# A minibinder against a Pasteurellaceae ketoacyl synthase domain

The binder covered a target surface where a helix rich in aromatic and aliphatic side chains lay among loops bearing prolines, polar groups and acidic residues. The target was a beta-ketoacyl synthase N-terminal domain-containing protein from Pasteurellaceae. All structures and changes in binding described here were computed, and none was measured.

Target sequence: MEVIAEFQVTEQLDDKTLRQRLKELGVDARRLSRFTQLALLGALNLREFVNGESAVYLGSNFNSPSKFYKMFNNLLQEHLPSPLDFMANINNAAVFQIAQSLDLQGAGIFLALEKHEMAKLFDLAELDLAPNQTALIGWVFEHPQQHQQDESCWWVVRGL

Starting binder: GLKEKLVNIFEVAQKDPELKRKQNEAFQELGEAYGAGELNKEKAVQMLRSLQNDVKEEVAKGNSSEAKEEFIQALEDFIKELEQ

The two are predicted to dock like this:
Amino acid sequence: MEVIAEFQVTEQLDDKTLRQRLKELGVDARRLSRFTQLALLGALNLREFVNGESAVYLGSNFNSPSKFYKMFNNLLQEHLPSPLDFMANINNAAVFQIAQSLDLQGAGIFLALEKHEMAKLFDLAELDLAPNQTALIGWVFEHPQQHQQDESCWWVVRGL
Amino acid sequence: GLKEKLVNIFEVAQKDPELKRKQNEAFQELGEAYGAGELNKEKAVQMLRSLQNDVKEEVAKGNSSEAKEEFIQALEDFIKELEQ
């Protein structure tokens, strides 16, 4: 397995700017969590290296505070969640949105792991990918304090 | 408010690898129950109390830290907000 491209989000963006950047990339992010928006911003910058057969592998050490805030706020105000809130709060919503935005048909996997454990996700991709199949592998971290120390780090790999 | 108390739980958990792991696992379970349409406020409180009690047991056994005590309090404050 070889790494053929990489990209890191290096700016600390507020919610409005993040949504505007995603709009420029062709994504309406108004109903997406900040975690998903950070993931998309990284992954979409690598669109030229993937195709319809590509897979997505995403790692993070926890799902975002913004995702869980929406969940708890809905529980507090309503006794039944809406269908759209379900999609926004599922653990692999970011993987789904990346696959949908890039029209990817390959496997979509999210693993809860620490950043130093990302080698496990690369090992999984090496075992899983067919020869010449490409995949996005990403590390995304939404800092609990808004706009601070967020990470969105992405690689495109190719199976041998 | 509710948001600030939730953020505090996440921030405190970052200070202790065991808290980070426990918090991630518990919140993964909450998210799965929510996505399945099986989570309500009462069940969410029960699951958060279970997490809080697991940490209290570690403190009672002598596996204490400032972060663990802060986490117990952060969960208490958040749970009280949910129960209002």
């Amino acid at each position: 397995m070889e790494v053929i491209a990489e990209f890191q989000v290096t700016e600390q963006l507020d919610d409005k700017t993040l949504r505007q950047r995603l709009k420029e990339l062709g994504v309406d992010a108004r109903r997406l969590s900040r975690f998903t928006q950070l993931a998309l911003l990284g992954a979409l910058n690598l669109r030229e290296f993937v195709n319809g057969e590509s897979a997505v592998y995403l790692g993070s050490n926890f799902n975002s505070p913004s995702k869980f805030y929406k969940m708890f706020n809905n529980l507090l105000q309503e006794h039944l969640p809406s269908p759209l809130d379900f999609m926004a709060n599922i653990n692999n919503a970011a993987v789904f949105q990346i696959a949908q935005s890039l029209d990817l048909q390959g496997a979509g996997i999210f693993l809860a792991l620490e950043k130093h454990e990302m080698a496990k996700l690369f090992d999984l991709a090496e075992l899983d990918l067919a020869p010449n199949q490409t995949a996005l592998i990403g590390w995304v971290f939404e800092h609990p304090q808004q706009h601070q120390q967020d990470e969105s780090c992405w690689w495109v790999v190719r199976g041998l | 408010g509710l948001k600030e108390k939730l953020v505090n739980i996440f921030e405190v958990a970052q200070k202790d690898p065991e808290l980070k792991r426990k918090q991630n696992e518990a919140f993964q379970e909450l998210g799965e129950a929510y996505g399945a349409g099986e989570l309500n406020k009462e069940k969410a409180v029960q699951m958060l109390r279970s997490l809080q009690n697991d940490v209290k047991e570690e403190v009672a056994k002598g596996n204490s830290s400032e972060a663990k005590e802060e986490f117990i309090q952060a969960l208490e404050d958040f749970i009280k907000e949910l129960e209002q």

The 84-residue binder had four helices. The first two supplied most of the interface, and its L2, L6, F27, L48, F78 and L82 gathered around target F72. Each trial made substitutions in the template, the best binder up to that point, and was compared with it.

## The aromatic helix and its margins

Trial 1 made K3L+E11H in the first helix, where K3 had rested on target Y69 and E11 on target P144 and Q145. Under this pair, predicted affinity moved downward, and the template was kept. The complex could not be modelled reliably, leaving no contacts to explain the loss or assign it to either substitution.

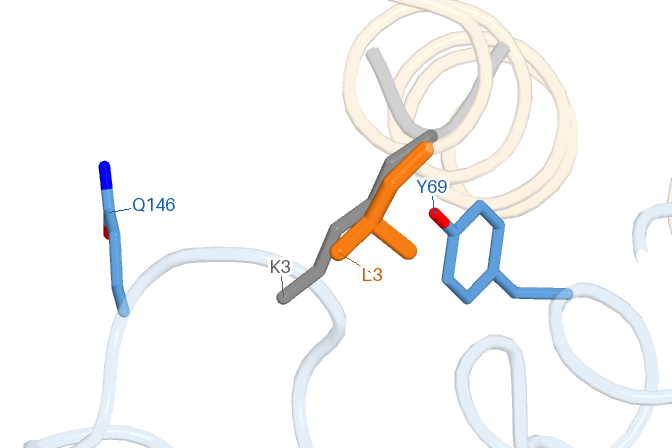
K3L near target Y69 and Q146, with the old side chain in gray, the new one in orange and target residues in blue. Throughout, dashed lines are the polar contacts of just the one model drawn; the text goes by what most predictions agree on, which may be fewer bonds.

Trial 2 made F27V+L48M+L82P. All three original residues had touched target F72, and F27 had also met target F68. The combination was predicted to be strongly unfavorable and was dropped. The binder's placement was again uncertain. Valine's smaller size and proline's tendency to break a helix could both have disturbed the packing around F72.

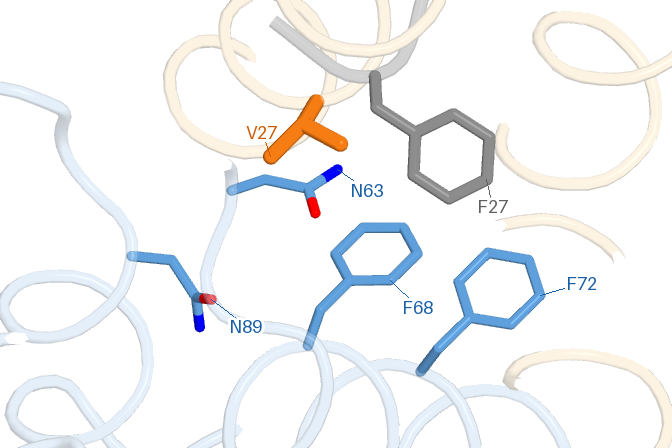
F27V with target N63, F68, F72 and N89.

## The flanking loops and acidic edge

Trial 3 made E11S+Q14M+G35D. E11 had lain against target P144 and Q145, while Q14 had only grazed target F141 and P144, and G35 target F86 and I90. When these were introduced, the modelled complex was much tighter, and it became the template. S11 made little contact, but M14 settled against target F141, H143 and P144, and D35 met target M87 and hydrogen-bonded to its backbone. A flexible nonpolar chain plausibly suited those rings, and a carboxylate the loop backbone, although this trial did not separate their contributions.

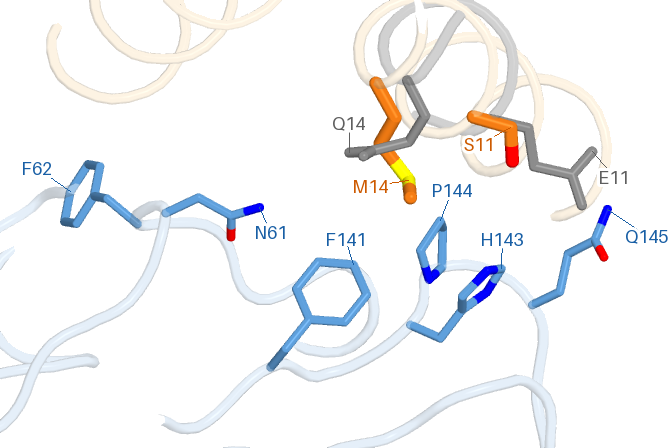
Q14M and E11S with target F141, H143, P144 and Q145.

Trial 4 made K20R in the second helix. In this template, K20 had only brushed target N61, N63 and E114. The prediction was that binding went up, and R20 was carried forward. It formed a salt bridge with target E114 and lay against target F62, which binder N24 now also touched. Arginine's broad, flat guanidinium group probably served an acid and a neighboring ring better than lysine's amine had.

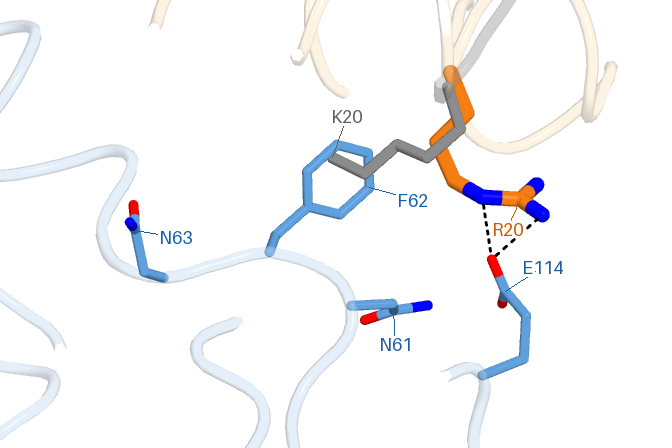
K20R with target N61, F62, N63 and E114.

Trial 5 made P17E+K41R. P17 had no lasting target contact, and K41 had lightly touched target L76. With this pair, the binder's predicted affinity rose, and both entered the template. R41 remained marginal, while E17 lay against target E114 and hydrogen-bonded to target H116. That bond may have helped, but E17 also brought negative charge near target E114 and E117, so the source of the gain was unclear.

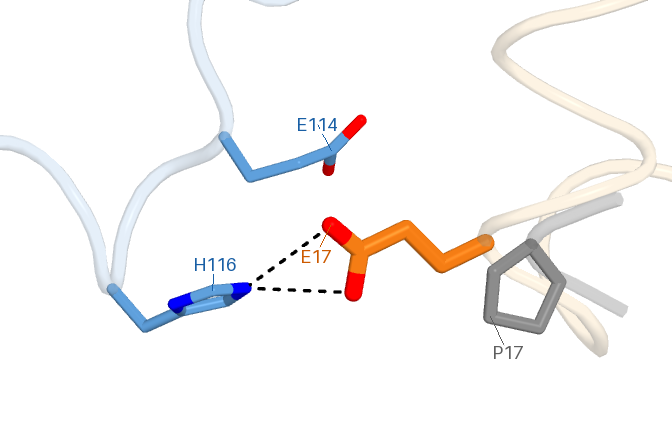
P17E with target E114 and H116.

Trial 6 made A13S, at a first-helix position without sustained target contact. Under A13S, computed affinity hardly moved, and alanine stayed. Serine likewise found no steady partner. A salt bridge appeared between binder R21 and target E117 without evident benefit.

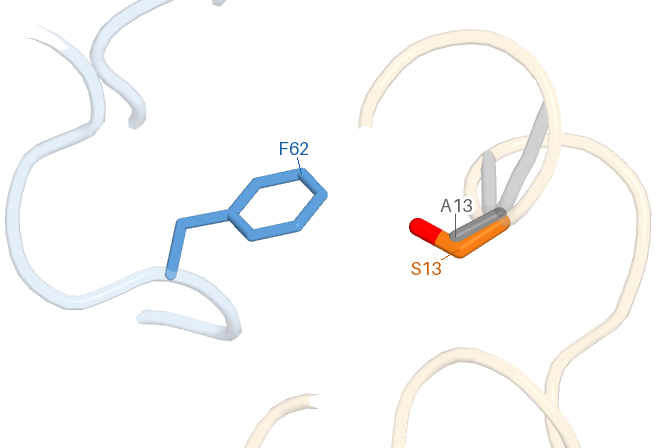
A13S near target F62.

## The center of the interface

Trial 7 made F10Y+E17P. F10 had packed against target P65, F68 and P144, and E17 had met target E114 and H116. The pair had essentially no predicted effect and was not adopted. Y10 retained P65 and P144 and exchanged F68 for target F62, while P17 lost the H116 bond. One aromatic ring apparently stood in for the other, and that bond seemed dispensable.

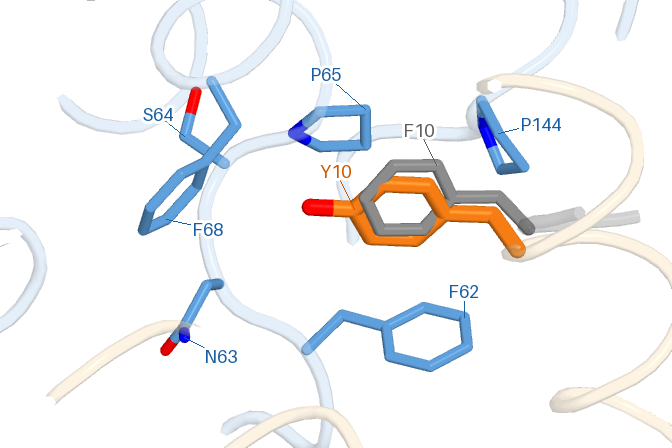
F10Y with target F62, P65, F68 and P144.

Trial 8 made L6Y+E17M+F27V. L6 had contacted target F68, Y69 and F72, E17 target E114 and H116, and F27 target F68 and F72. When all three were introduced, the predicted complex was far weaker, so the template stood. Y6 added hydrogen bonds to the backbone of target P65 and Y69, and M17 kept only E114. V27 touched target N63 and F68 but no longer F72, which binder L2 also lost. Poorer coverage of F72, perhaps with crowding by tyrosine, could have outweighed the new bonds.

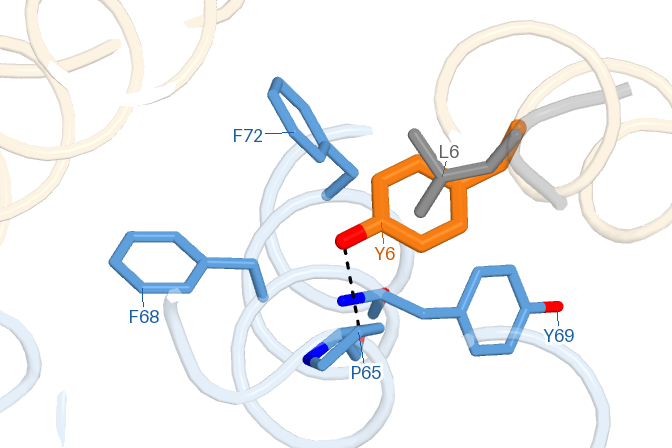
L6Y with target P65, F68, Y69 and F72.

Trial 9 made E17L+N24V. E17 had met target E114 and H116, while N24 had hydrogen-bonded to the backbone of target N61 and touched target F62. Predicted binding was sharply down, and neither was kept. L17 retained E114 and V24 packed against target N61, F62 and A112, but neither side chain could hydrogen-bond. Binder D35 also lost its bond to target M87. Since position 17 had tolerated proline in trial 7, N24V was the likelier cause, though it was not tested alone.

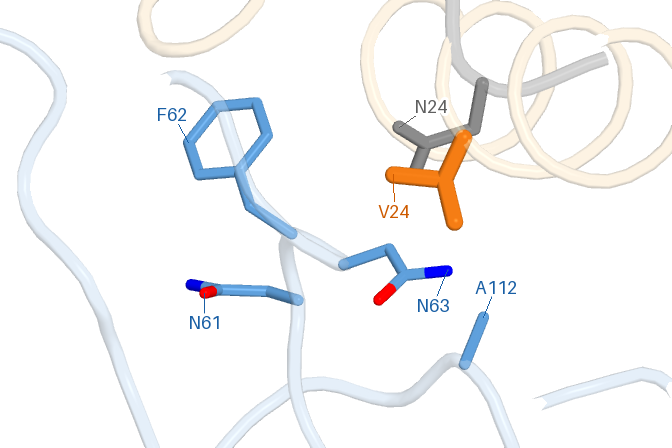
N24V with target N61, F62, N63 and A112.

Trial 10 made F10T, replacing the ring that had contacted target P65, F68 and P144. With threonine, the binder's computed affinity fell, and F10 remained. T10 touched target F62 and P144 but neither P65 nor F68, and binder Y34 and D35 lost contact with target M87. The short side chain probably underfilled the site, and new polar contacts from binder R21, N24 and Q28 did not compensate.

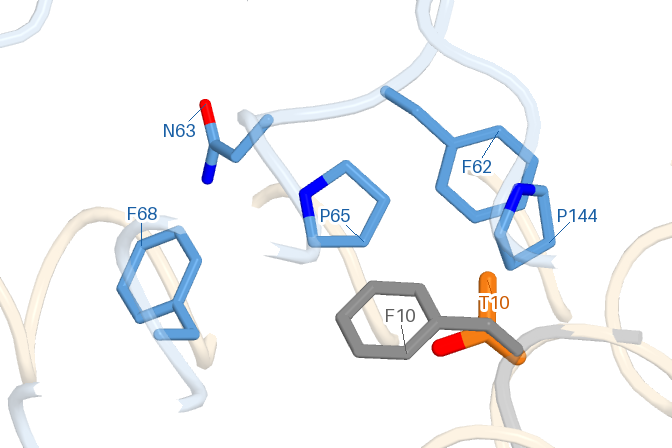
F10T with target F62, P65, F68 and P144.

## The loops around target P144 and M87

Trial 11 made V7S, where valine had lain against target P144 and Q145. Under V7S, predicted affinity stayed about level, and the template was unchanged. Serine hydrogen-bonded to the backbone of P144, apparently an even trade for the lost packing.

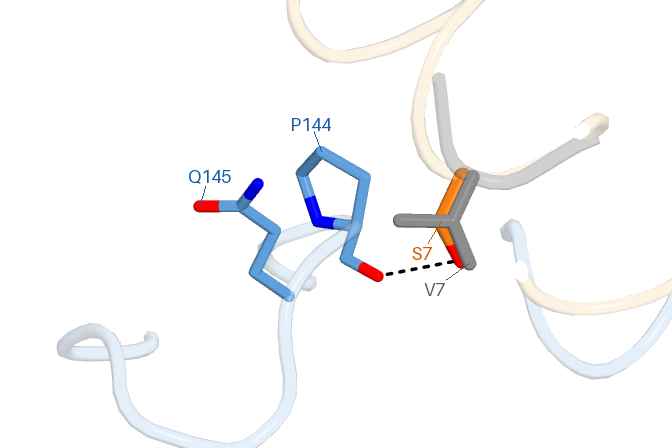
V7S with target P144 and Q145.

Trial 12 made D35I. In the template, D35 had packed against target F86 and M87 and hydrogen-bonded to the backbone of target M87 and A88. The substitution was computed to be unfavorable and was set aside. Isoleucine preserved that packing but lost the bonds, while binder F10 lost target F68 and binder Y34 lost M87. This suggested that the loop needed a hydrogen-bond acceptor, which nonpolar bulk could not replace.

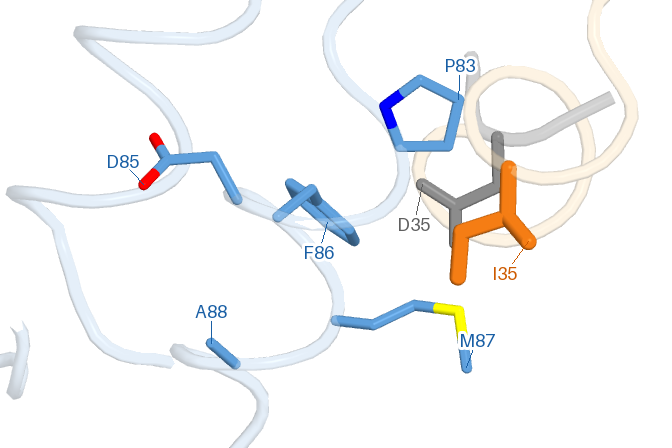
D35I with target F86, M87 and A88.

## The aromatic patch and surrounding loops

Trial 13 made S11H+F27K. S11 had only skimmed target P144 and Q145, whereas F27 had packed against target F68 and F72. When the pair was introduced, the modelled complex was much weaker, and it was discarded. H11 stayed peripheral. K27 touched target N63 and F68 but not F72, and binder F10 lost F68. As with valine, the missing ring at position 27 was a likely cause, here perhaps compounded by a charge in nonpolar surroundings.

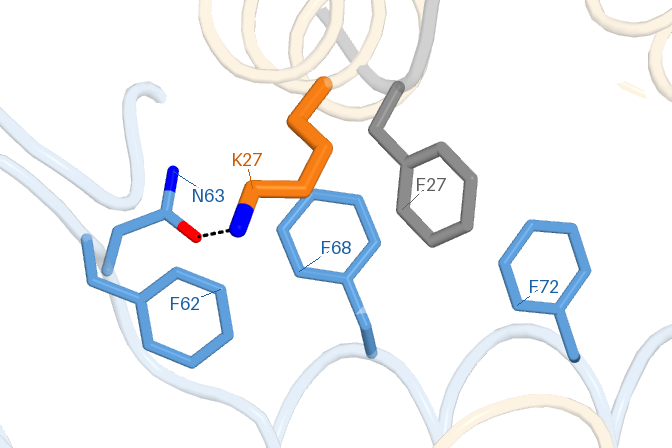
F27K with target F62, N63, F68 and F72.

Trial 14 made E17P+D35G, restoring two starting residues. E17 had hydrogen-bonded to target H116, and D35 to the backbone of target M87 and A88. Binding was predicted to go down, and the template was retained. P17 had no steady partner, and G35 merely grazed target F86. Read with trials 7 and 12, the decline pointed mainly to the loss of aspartate's backbone bonds.

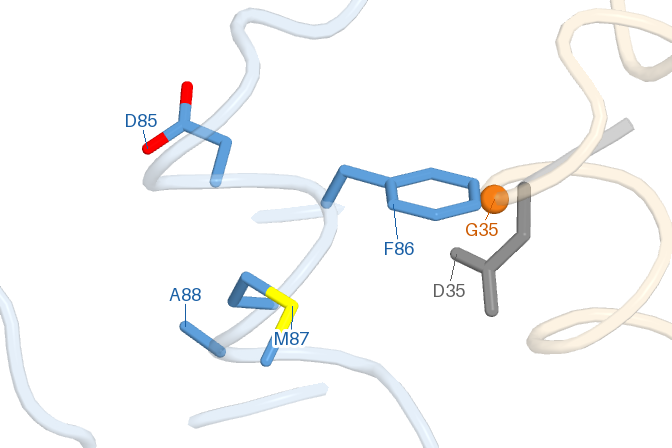
D35G with target D85, F86, M87 and A88.

Trial 15 made F10Y alone, at the position facing target P65, F68 and P144. With tyrosine, predicted affinity stayed about where it was, and F10 was kept. Y10 packed against target F62, P65 and P144 and hydrogen-bonded to the backbone of target N63, with no net gain. The result also supported the inference that E17P had mattered little in trial 7.

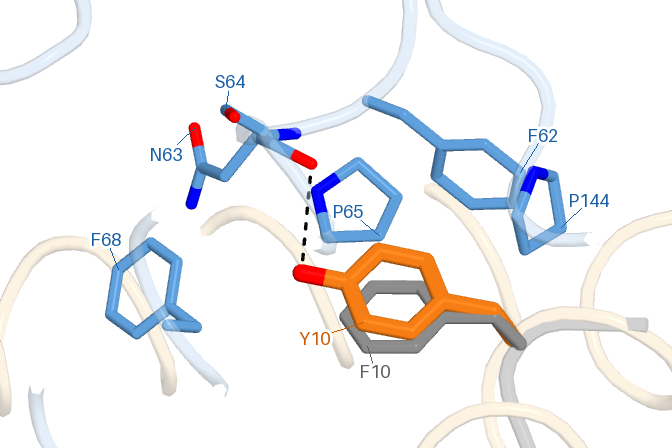
F10Y with target F62, N63, P65 and P144.

Trial 16 made F10V, again replacing the ring against target P65, F68 and P144. Under F10V, computed affinity moved downward, and the template stood. Like threonine, valine touched only target F62 and P144. Because tyrosine had given up F68 without penalty, the likelier deficit was the lack of a large side chain reaching P65, regardless of polarity.

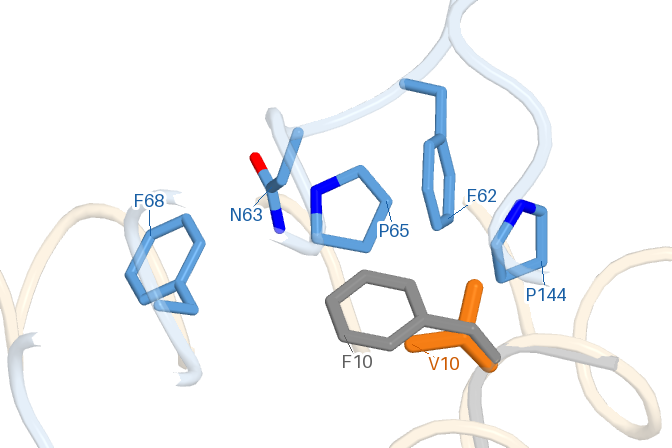
F10V with target F62, P65, F68 and P144.

Trial 17 made V7I, where valine had contacted target P144 and Q145. It had no appreciable predicted effect and was not retained. Isoleucine met the same residues, so its extra carbon apparently found nothing more to fill.

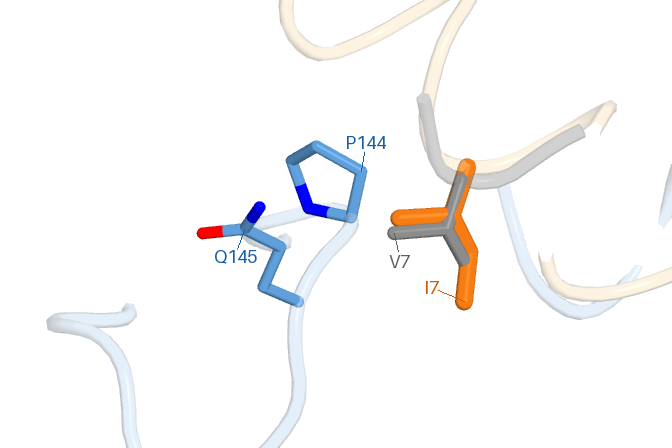
V7I with target P144 and Q145.

## What the target favored

The best design was the template from trial 5, carrying E11S+Q14M+P17E+K20R+G35D+K41R. Its interface was modelled with confidence, and it was predicted to bind far better than the starting binder.

Final binder: GLKEKLVNIFSVAMKDEELRRKQNEAFQELGEAYDAGELNREKAVQMLRSLQNDVKEEVAKGNSSEAKEEFIQALEDFIKELEQ

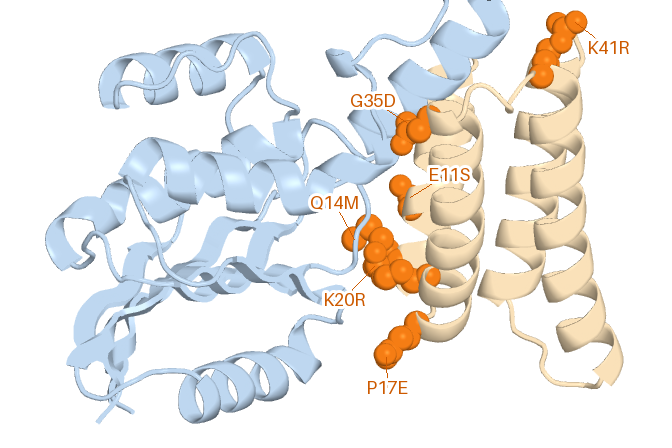
The final complex, with the target in pale blue, the binder in pale orange and side chains differing from the start as orange spheres.

The predictions favored a nonpolar center, with binder L6 and F27 on target F68 and F72, supported by binder L2, L48, F78 and L82. Every design lacking F27 was predicted to be far weaker, although each carried other substitutions. Binder position 10 called for phenylalanine or tyrosine against target P65 and P144. Binder Y34 and L39 covered target M71 and L75 but were never varied.

Around that center, the predictions favored binder R20 against target E114 and binder D35 on the backbone of target M87 and A88. Less directly, they supported binder N24 on the backbone of target N61 and binder M14 against target F141, H143 and P144. Binder positions 7 and 13 tolerated the modest changes tried, and position 17 accepted glutamate or proline. The changes to avoid, on these predictions, were shrinking the binder's central aromatic residues, placing charge or a helix-breaking proline near target F72, and exchanging backbone-binding polar side chains for nonpolar ones.